The starting design is a nanobody whose three CDR loops all rest against its target, a Rap1a immunity protein domain-containing protein from an unclassified Sphingomonas.

Target sequence: MHRIFAVFCLSLSVPAAGQAARTFPILRAGQPVVCADLNDGDQDLREVMRQWIIGFWSGMNVGERAQAGSVGRNTSASGVFGEIALFCKSHPSMLIDQATFAVRERMRKAGN

Starting nanobody: EVQLVESGGGLVQAGGSLRLSCVASGISSNTNHIAWYRQPPGNERDWVATISSKHTYYADSVKGRFTVSRDNAKNTLYLQMNSLEPEDTATYYCWDYLKNIWGQGTLVTVSS

Predicted starting complex, target first:
Amino acid sequence: MHRIFAVFCLSLSVPAAGQAARTFPILRAGQPVVCADLNDGDQDLREVMRQWIIGFWSGMNVGERAQAGSVGRNTSASGVFGEIALFCKSHPSMLIDQATFAVRERMRKAGN
Amino acid sequence: EVQLVESGGGLVQAGGSLRLSCVASGISSNTNHIAWYRQPPGNERDWVATISSKHTYYADSVKGRFTVSRDNAKNTLYLQMNSLEPEDTATYYCWDYLKNIWGQGTLVTVSS
């Protein structure tokens, strides 16, 4: 059972094109996904969007902990989703990463 | 396993048109969450268009010239490219942004 290592390297040629786009799938899923899909997208897409939103929000809180503390400490995950969903009703074509950032900044300025 | 295969690339004169196909295959495959990207020679991948089950969005550089359509019976997504310009020269990829699956790409060359 002798595998040709050169063949395995060449058979990875399919990922070579994919290697040029070395962004995380979750960031990519947020990047090409519009705000409106949080309200009226299919269930699988909305669930991925919610998980991505929580990860993005929590990551920003961790990165800022030494500076200003956490944003959204007086709300829940579902409260965050509700605020973003409401924002998306008036900004349906905004990308979800931009919308999440905007809502988080609005919460910060309001003292949350 | 799910696979995406692009086809329909080629050489076309500026001002011309071309239709690309993205065929999804494999168990549970679909074209519900596809983004088109393109990679010009020597450059990074740029977003072109996104389609979800409810929404289709285009990059400003292609808006009004490119149209995405879906044929669910053939499990195929189409990118209709009209009024092609030399800057549209690129390898075009489809990406299932929910499953994180890329096609191998199809080369489009637009000559002056």

Residues are numbered sequentially along each chain, not by an antibody scheme. The binder's His33, in CDR1, and Ser52 through His55, in CDR2, form hydrogen bonds with an acidic stretch of the target comprising Asp37, Asp40 and Asp42. The binder's Trp47, Thr50, Trp95 and Tyr97 gather around target Pro32, while its Leu98 lies against helical residues nearby. All structures and effects described here come from computation, and none has been measured in an experiment.

The first trial, S52T in CDR2, is predicted to diminish binding. Ser52 forms a hydrogen bond with target Asp37, whereas the threonine variant cannot be placed reliably on the target. Threonine keeps the hydroxyl, so its extra methyl group may be hard to accommodate in this arrangement. The starting design remains the incumbent, the best design so far.

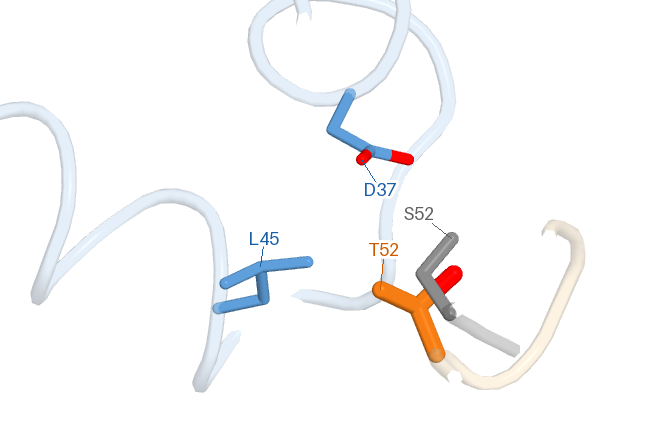
S52T beside target Asp37 and Leu45, with the old side chain in gray, the new one in orange and target residues in blue. The close-ups each come from a single predicted structure, whose polar contacts are dashed; only those that persist from model to model count as bonds in the text.

With N100S in CDR3, computed binding stays about level. Asn100 leans on target Pro25, and the shorter serine finds no consistent partner. That contact apparently contributes little, and the change is not kept.

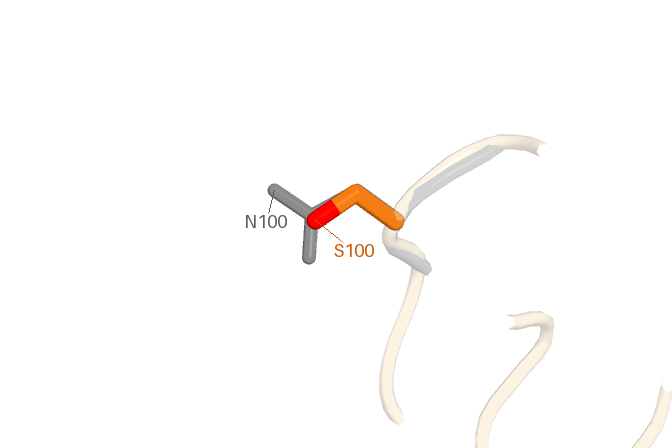
N100S, with the old binder laid onto the new pose and no target residue near enough to draw.

Y97K, also in CDR3, comes out ahead in the prediction. Tyr97 lies against target Pro32 and Val33; lysine keeps the Val33 contact, reaches target Leu45 and forms a salt bridge with target Asp37. Its hydrocarbon stem and charged tip seem well matched to a site where nonpolar residues adjoin a carboxylate.

The nanobody also shifts, giving up the hydrogen bonds made by its Thr50, Ser52 and Ser53. In exchange, its framework Tyr37 bonds to the backbone of target Pro32, and its Trp47 meets target Val34 and Ser93. This variant becomes the incumbent.

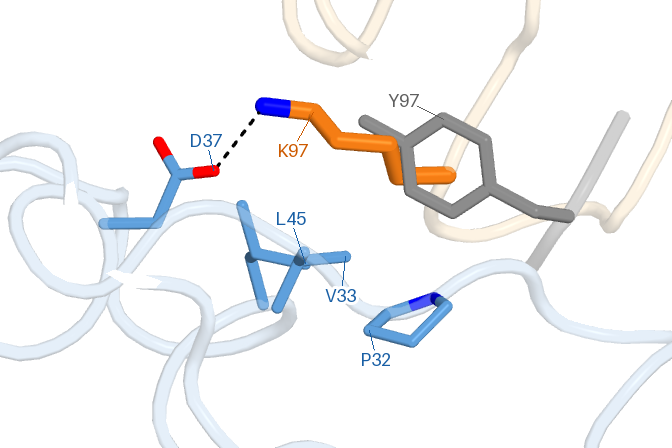
Y97K among target Pro32, Val33, Asp37 and Leu45.

Computed binding goes down sharply with W95Q. In the incumbent, this CDR3 tryptophan covers target Gly30, Gln31 and Val33, but with glutamine no dependable binding mode emerges. A small, flexible amide probably cannot replace the broad face that the indole offers this target loop. Trp95 stays.

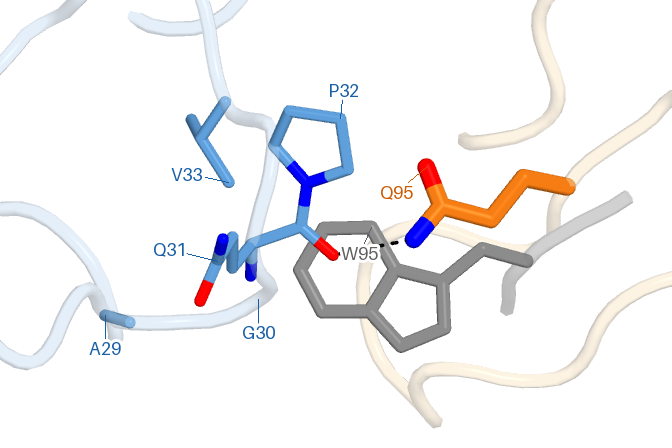
W95Q alongside the target loop from Ala29 to Val33.

The next trial, H33Y in CDR1, falls far behind in the prediction. His33 forms a hydrogen bond with target Asp42 and touches both that residue and target Leu45. The tyrosine variant has no well-defined placement. Tyrosine can also donate a hydrogen bond, but its hydroxyl projects much farther and may overshoot the carboxylate.

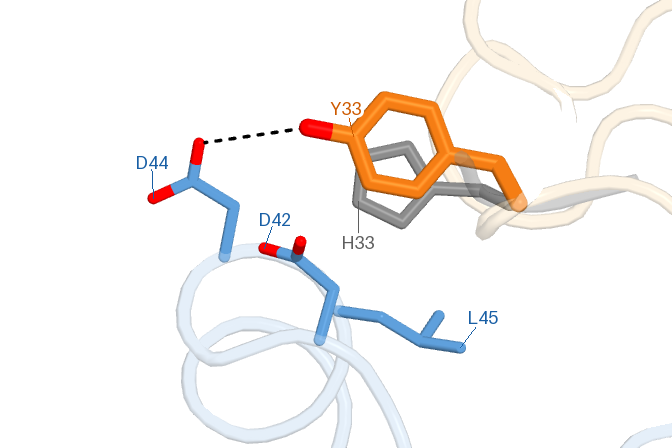
H33Y near target Asp42, Asp44 and Leu45.

H33F is likewise predicted to diminish binding greatly. Phenylalanine retains a flat ring but has no donor for target Asp42, and the modelled complex is again uncertain. Aromatic character alone seems insufficient here.

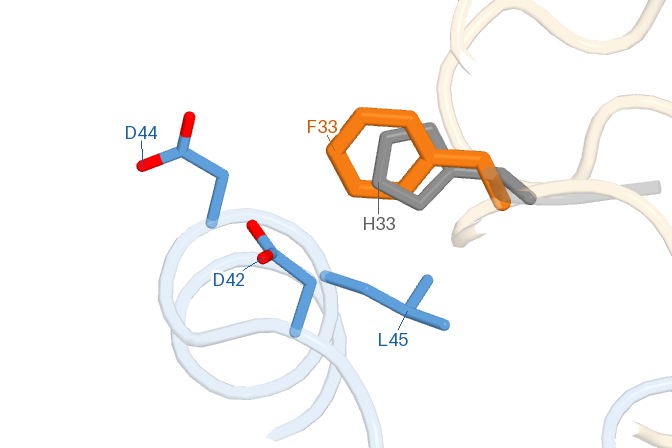
H33F with target Asp42, Asp44 and Leu45.

H33M also sends computed binding steeply down. Methionine is flexible enough to avoid some clashes, yet it cannot reproduce the hydrogen bond to target Asp42, and it too yields no trustworthy pose. Together, these replacements suggest that the site needs both the compactness and the polarity of histidine, which the incumbent retains.

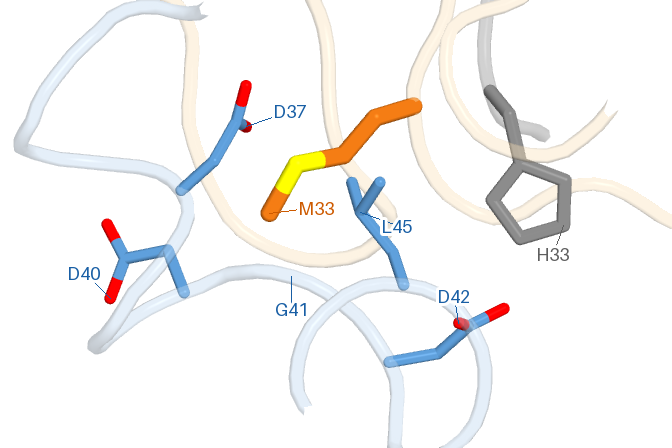
H33M laid onto the earlier design's pose, with target Asp37, Asp40, Gly41, Asp42 and Leu45.

In CDR2, T50D comes out behind in the prediction. Both threonine and aspartate touch target Val34, but aspartate puts a negative charge close to target Asp37. Repulsion is the likely cost, especially beside the carboxylate that pairs with the binder's Lys97. Thr50 is kept.

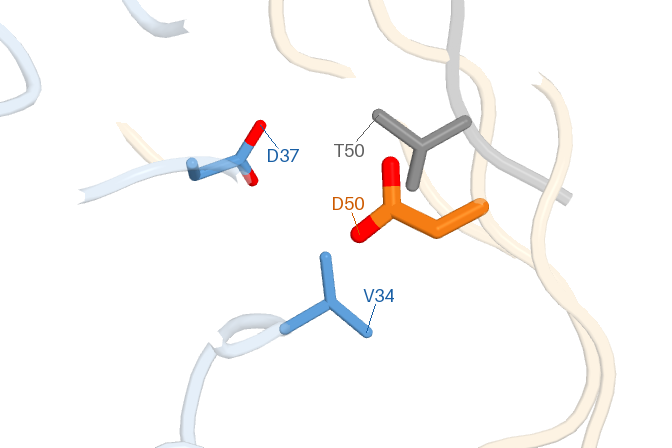
T50D next to target Val34 and Asp37.

A large drop in computed binding follows Y57Q. In the incumbent, this CDR2 tyrosine rests on target Ala36 and Pro92 and forms a hydrogen bond with target Asp40. Glutamine preserves the bond and the Ala36 contact but loses Pro92, and the nanobody moves. Although new contacts form elsewhere, binder His33 leaves target Leu45, binder Thr50 leaves target Val34, and binder His55 loses its bond to Asp40. Aromatic rings sit well against proline, and this one may help hold the whole orientation. The change is discarded.

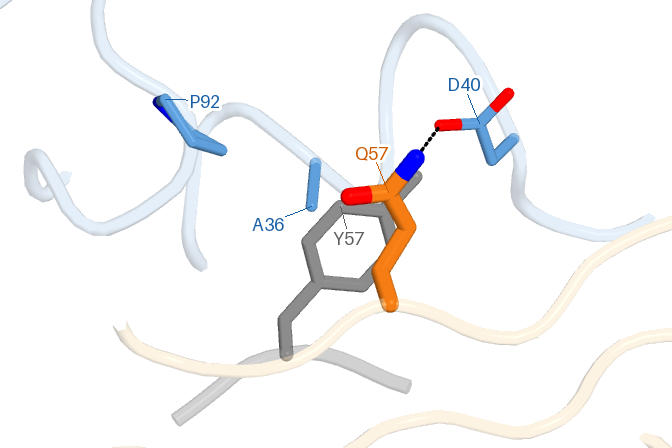
Y57Q with target Ala36, Asp40 and Pro92.

L98V, in CDR3, is predicted to boost binding. Leucine touches target Asp44 and Val48, whereas valine touches Asp44 and Leu45; meanwhile, the binder's His33 gives up its own contact with Leu45. The shorter branched side chain may sit more snugly on this helical surface, though the contacts alone do not explain the gain. Val98 joins Lys97 in the incumbent.

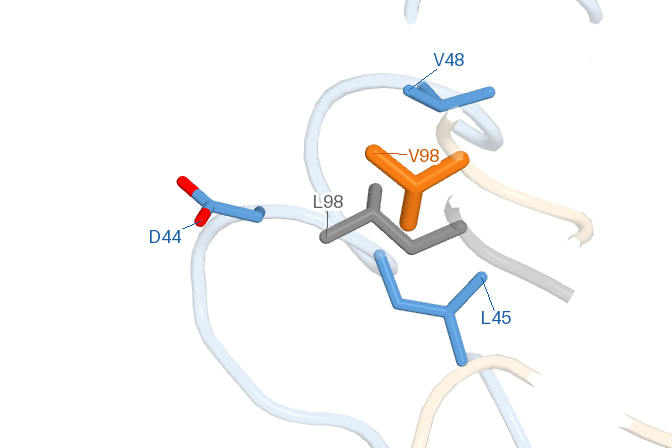
L98V against target Asp44, Leu45 and Val48.

S52M comes out far behind the new incumbent in the prediction. Ser52 now only grazes target Asp40, while methionine reaches target Asp37, Asp40 and Gly41. The binder's Lys97 gains packing against Asp37, but its Trp47 parts from target Leu95 and its Thr50 from target Val34. A long nonpolar group among carboxylates may shield them from water without compensation, while also loosening hydrophobic contacts elsewhere.

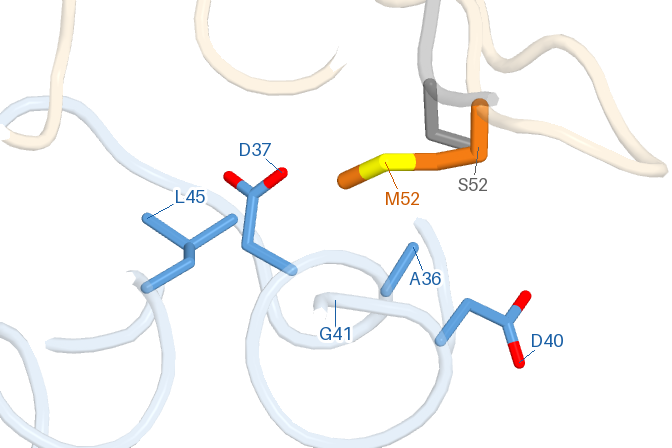
S52M amid target Ala36, Asp37, Asp40, Gly41 and Leu45.

Computed binding goes down with Y57H. Histidine keeps the contacts with target Ala36 and Pro92 and the hydrogen bond to target Asp40, so no lost partner accounts for the result. Its smaller ring may simply cover the patch less well. Tyr57 remains.

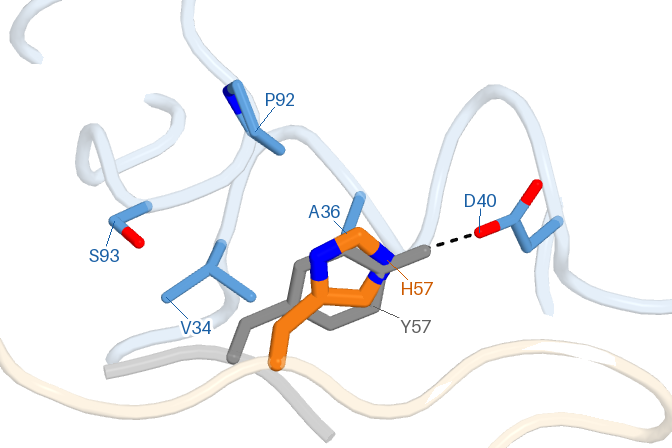
Y57H near target Val34, Ala36, Asp40, Pro92 and Ser93.

K97Y, which restores the original residue, is predicted to diminish binding. Tyrosine touches target Pro32, Val33 and Leu45 but cannot form the salt bridge with target Asp37. The pose shifts: the binder's Thr50 replaces its Tyr37 in bonding to the Pro32 backbone, and its Trp47 leaves target Val34. This partial return to the starting arrangement suggests that the charge pair helps set the nanobody's orientation. Lys97 is retained.

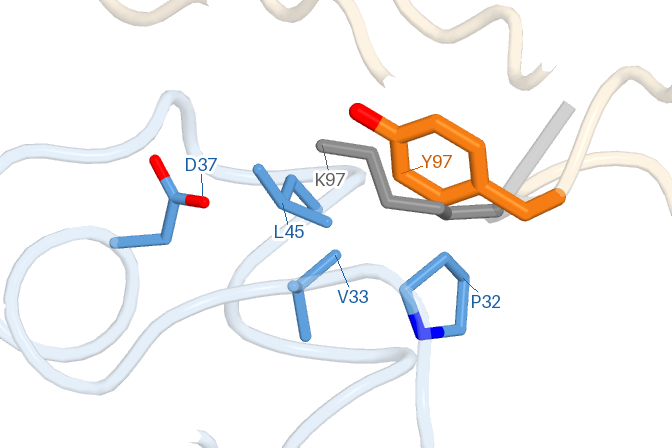
K97Y among target Pro32, Val33, Asp37 and Leu45.

Y58S leaves computed binding essentially unchanged. Either side chain at this CDR2 position only brushes target Ser93. The binder's His55 loses its hydrogen bond to target Asp40 at no evident cost, which suggests that the bond is dispensable. The incumbent stands.

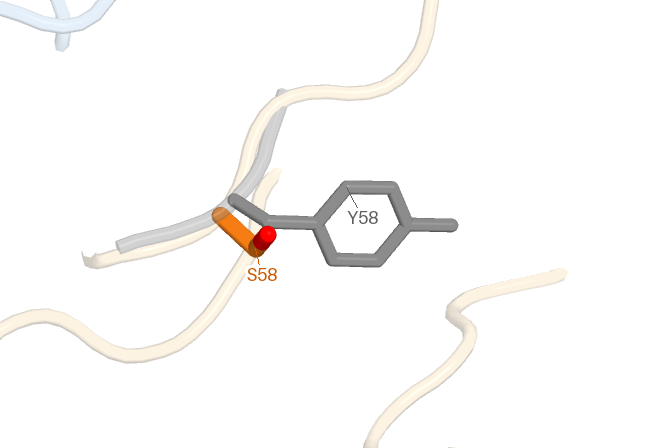
Y58S, with no target residue close enough to be drawn.

With S52E, computed binding goes down severely. Serine's glancing contact with target Asp40 gives way to a complex that cannot be modelled with confidence. Glutamate would bring both bulk and negative charge toward target Asp37 and Asp40, so crowding and repulsion are plausible causes. The change is dropped.

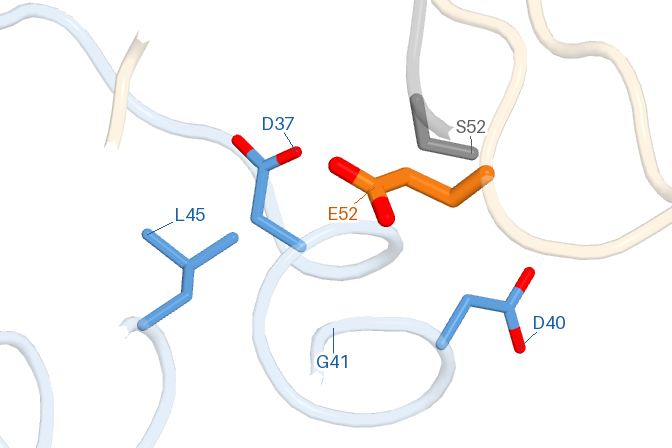
S52E beside target Asp37, Asp40, Gly41 and Leu45.

S52T, now made alongside Lys97 and Val98, comes out ahead in the prediction. Where serine scarcely reaches target Asp40, threonine nestles against it and forms a hydrogen bond, while the binder's His55 relinquishes its bond to the same residue. In the starting design, where this change is unfavorable, position 52 engages target Asp37 instead. The shift accompanying Y97K probably makes room for the methyl group, although a contribution from L98V cannot be excluded. A rejected change can therefore deserve another trial once the pose has moved. Thr52 is kept.

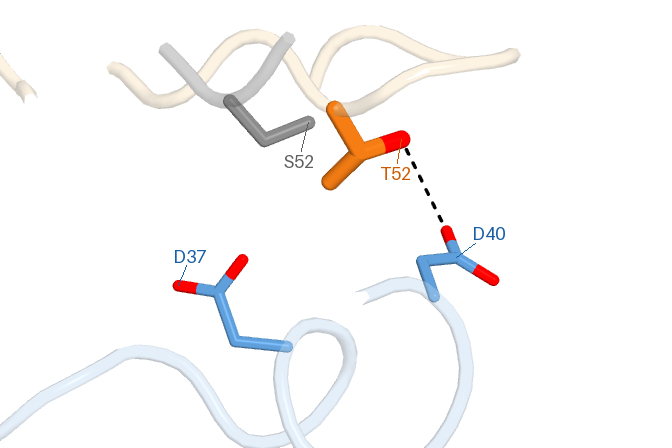
S52T with target Asp37 and Asp40.

The best design overall carries S52T, Y97K and L98V. It comes out far ahead of the start in the prediction, and its interface is modelled with moderate confidence.

Final nanobody: EVQLVESGGGLVQAGGSLRLSCVASGISSNTNHIAWYRQPPGNERDWVATITSKHTYYADSVKGRFTVSRDNAKNTLYLQMNSLEPEDTATYYCWDKVKNIWGQGTLVTVSS

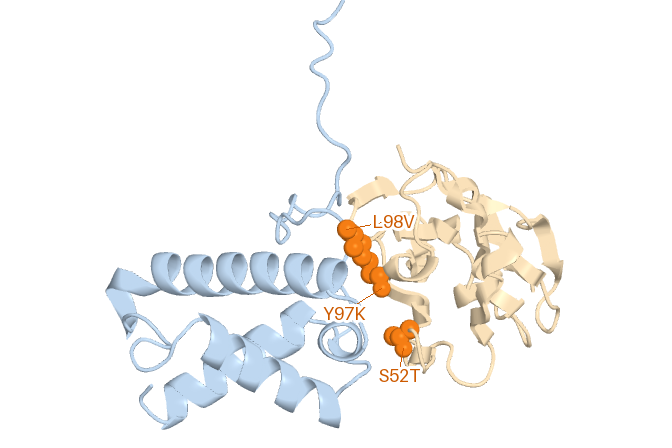
The whole final complex, with the target in pale blue, the binder in pale orange and the side chains that differ from the start as orange spheres.

Against this target, the predictions favor a binder that supplies well-fitted partners for the acidic stretch. Lys97 offers a positive charge to target Asp37, His33 a compact polar ring to target Asp42, and Thr52 a small hydroxyl-bearing side chain to target Asp40, provided the pose suits it.

Around these polar contacts, they favor broad aromatic surfaces: Trp95 on target Gly30, Gln31 and Val33, and Tyr57 across target Ala36 and Pro92, with a further bond to Asp40. A short branched residue at binder position 98 suits target Asp44 and Leu45. The nanobody's framework also takes part, with Tyr37, Arg45 and Trp102 around target Gln31 and Trp47 on target Val34, Ser93 and Leu95, although no trial changes these residues. Binder positions 58 and 100 tolerate serine.

The predictions argue against acidic side chains at binder positions 50 and 52, a long side chain at 52, larger or nonpolar substitutes for His33, smaller ones for Trp95 or Tyr57, and loss of the positive charge at 97.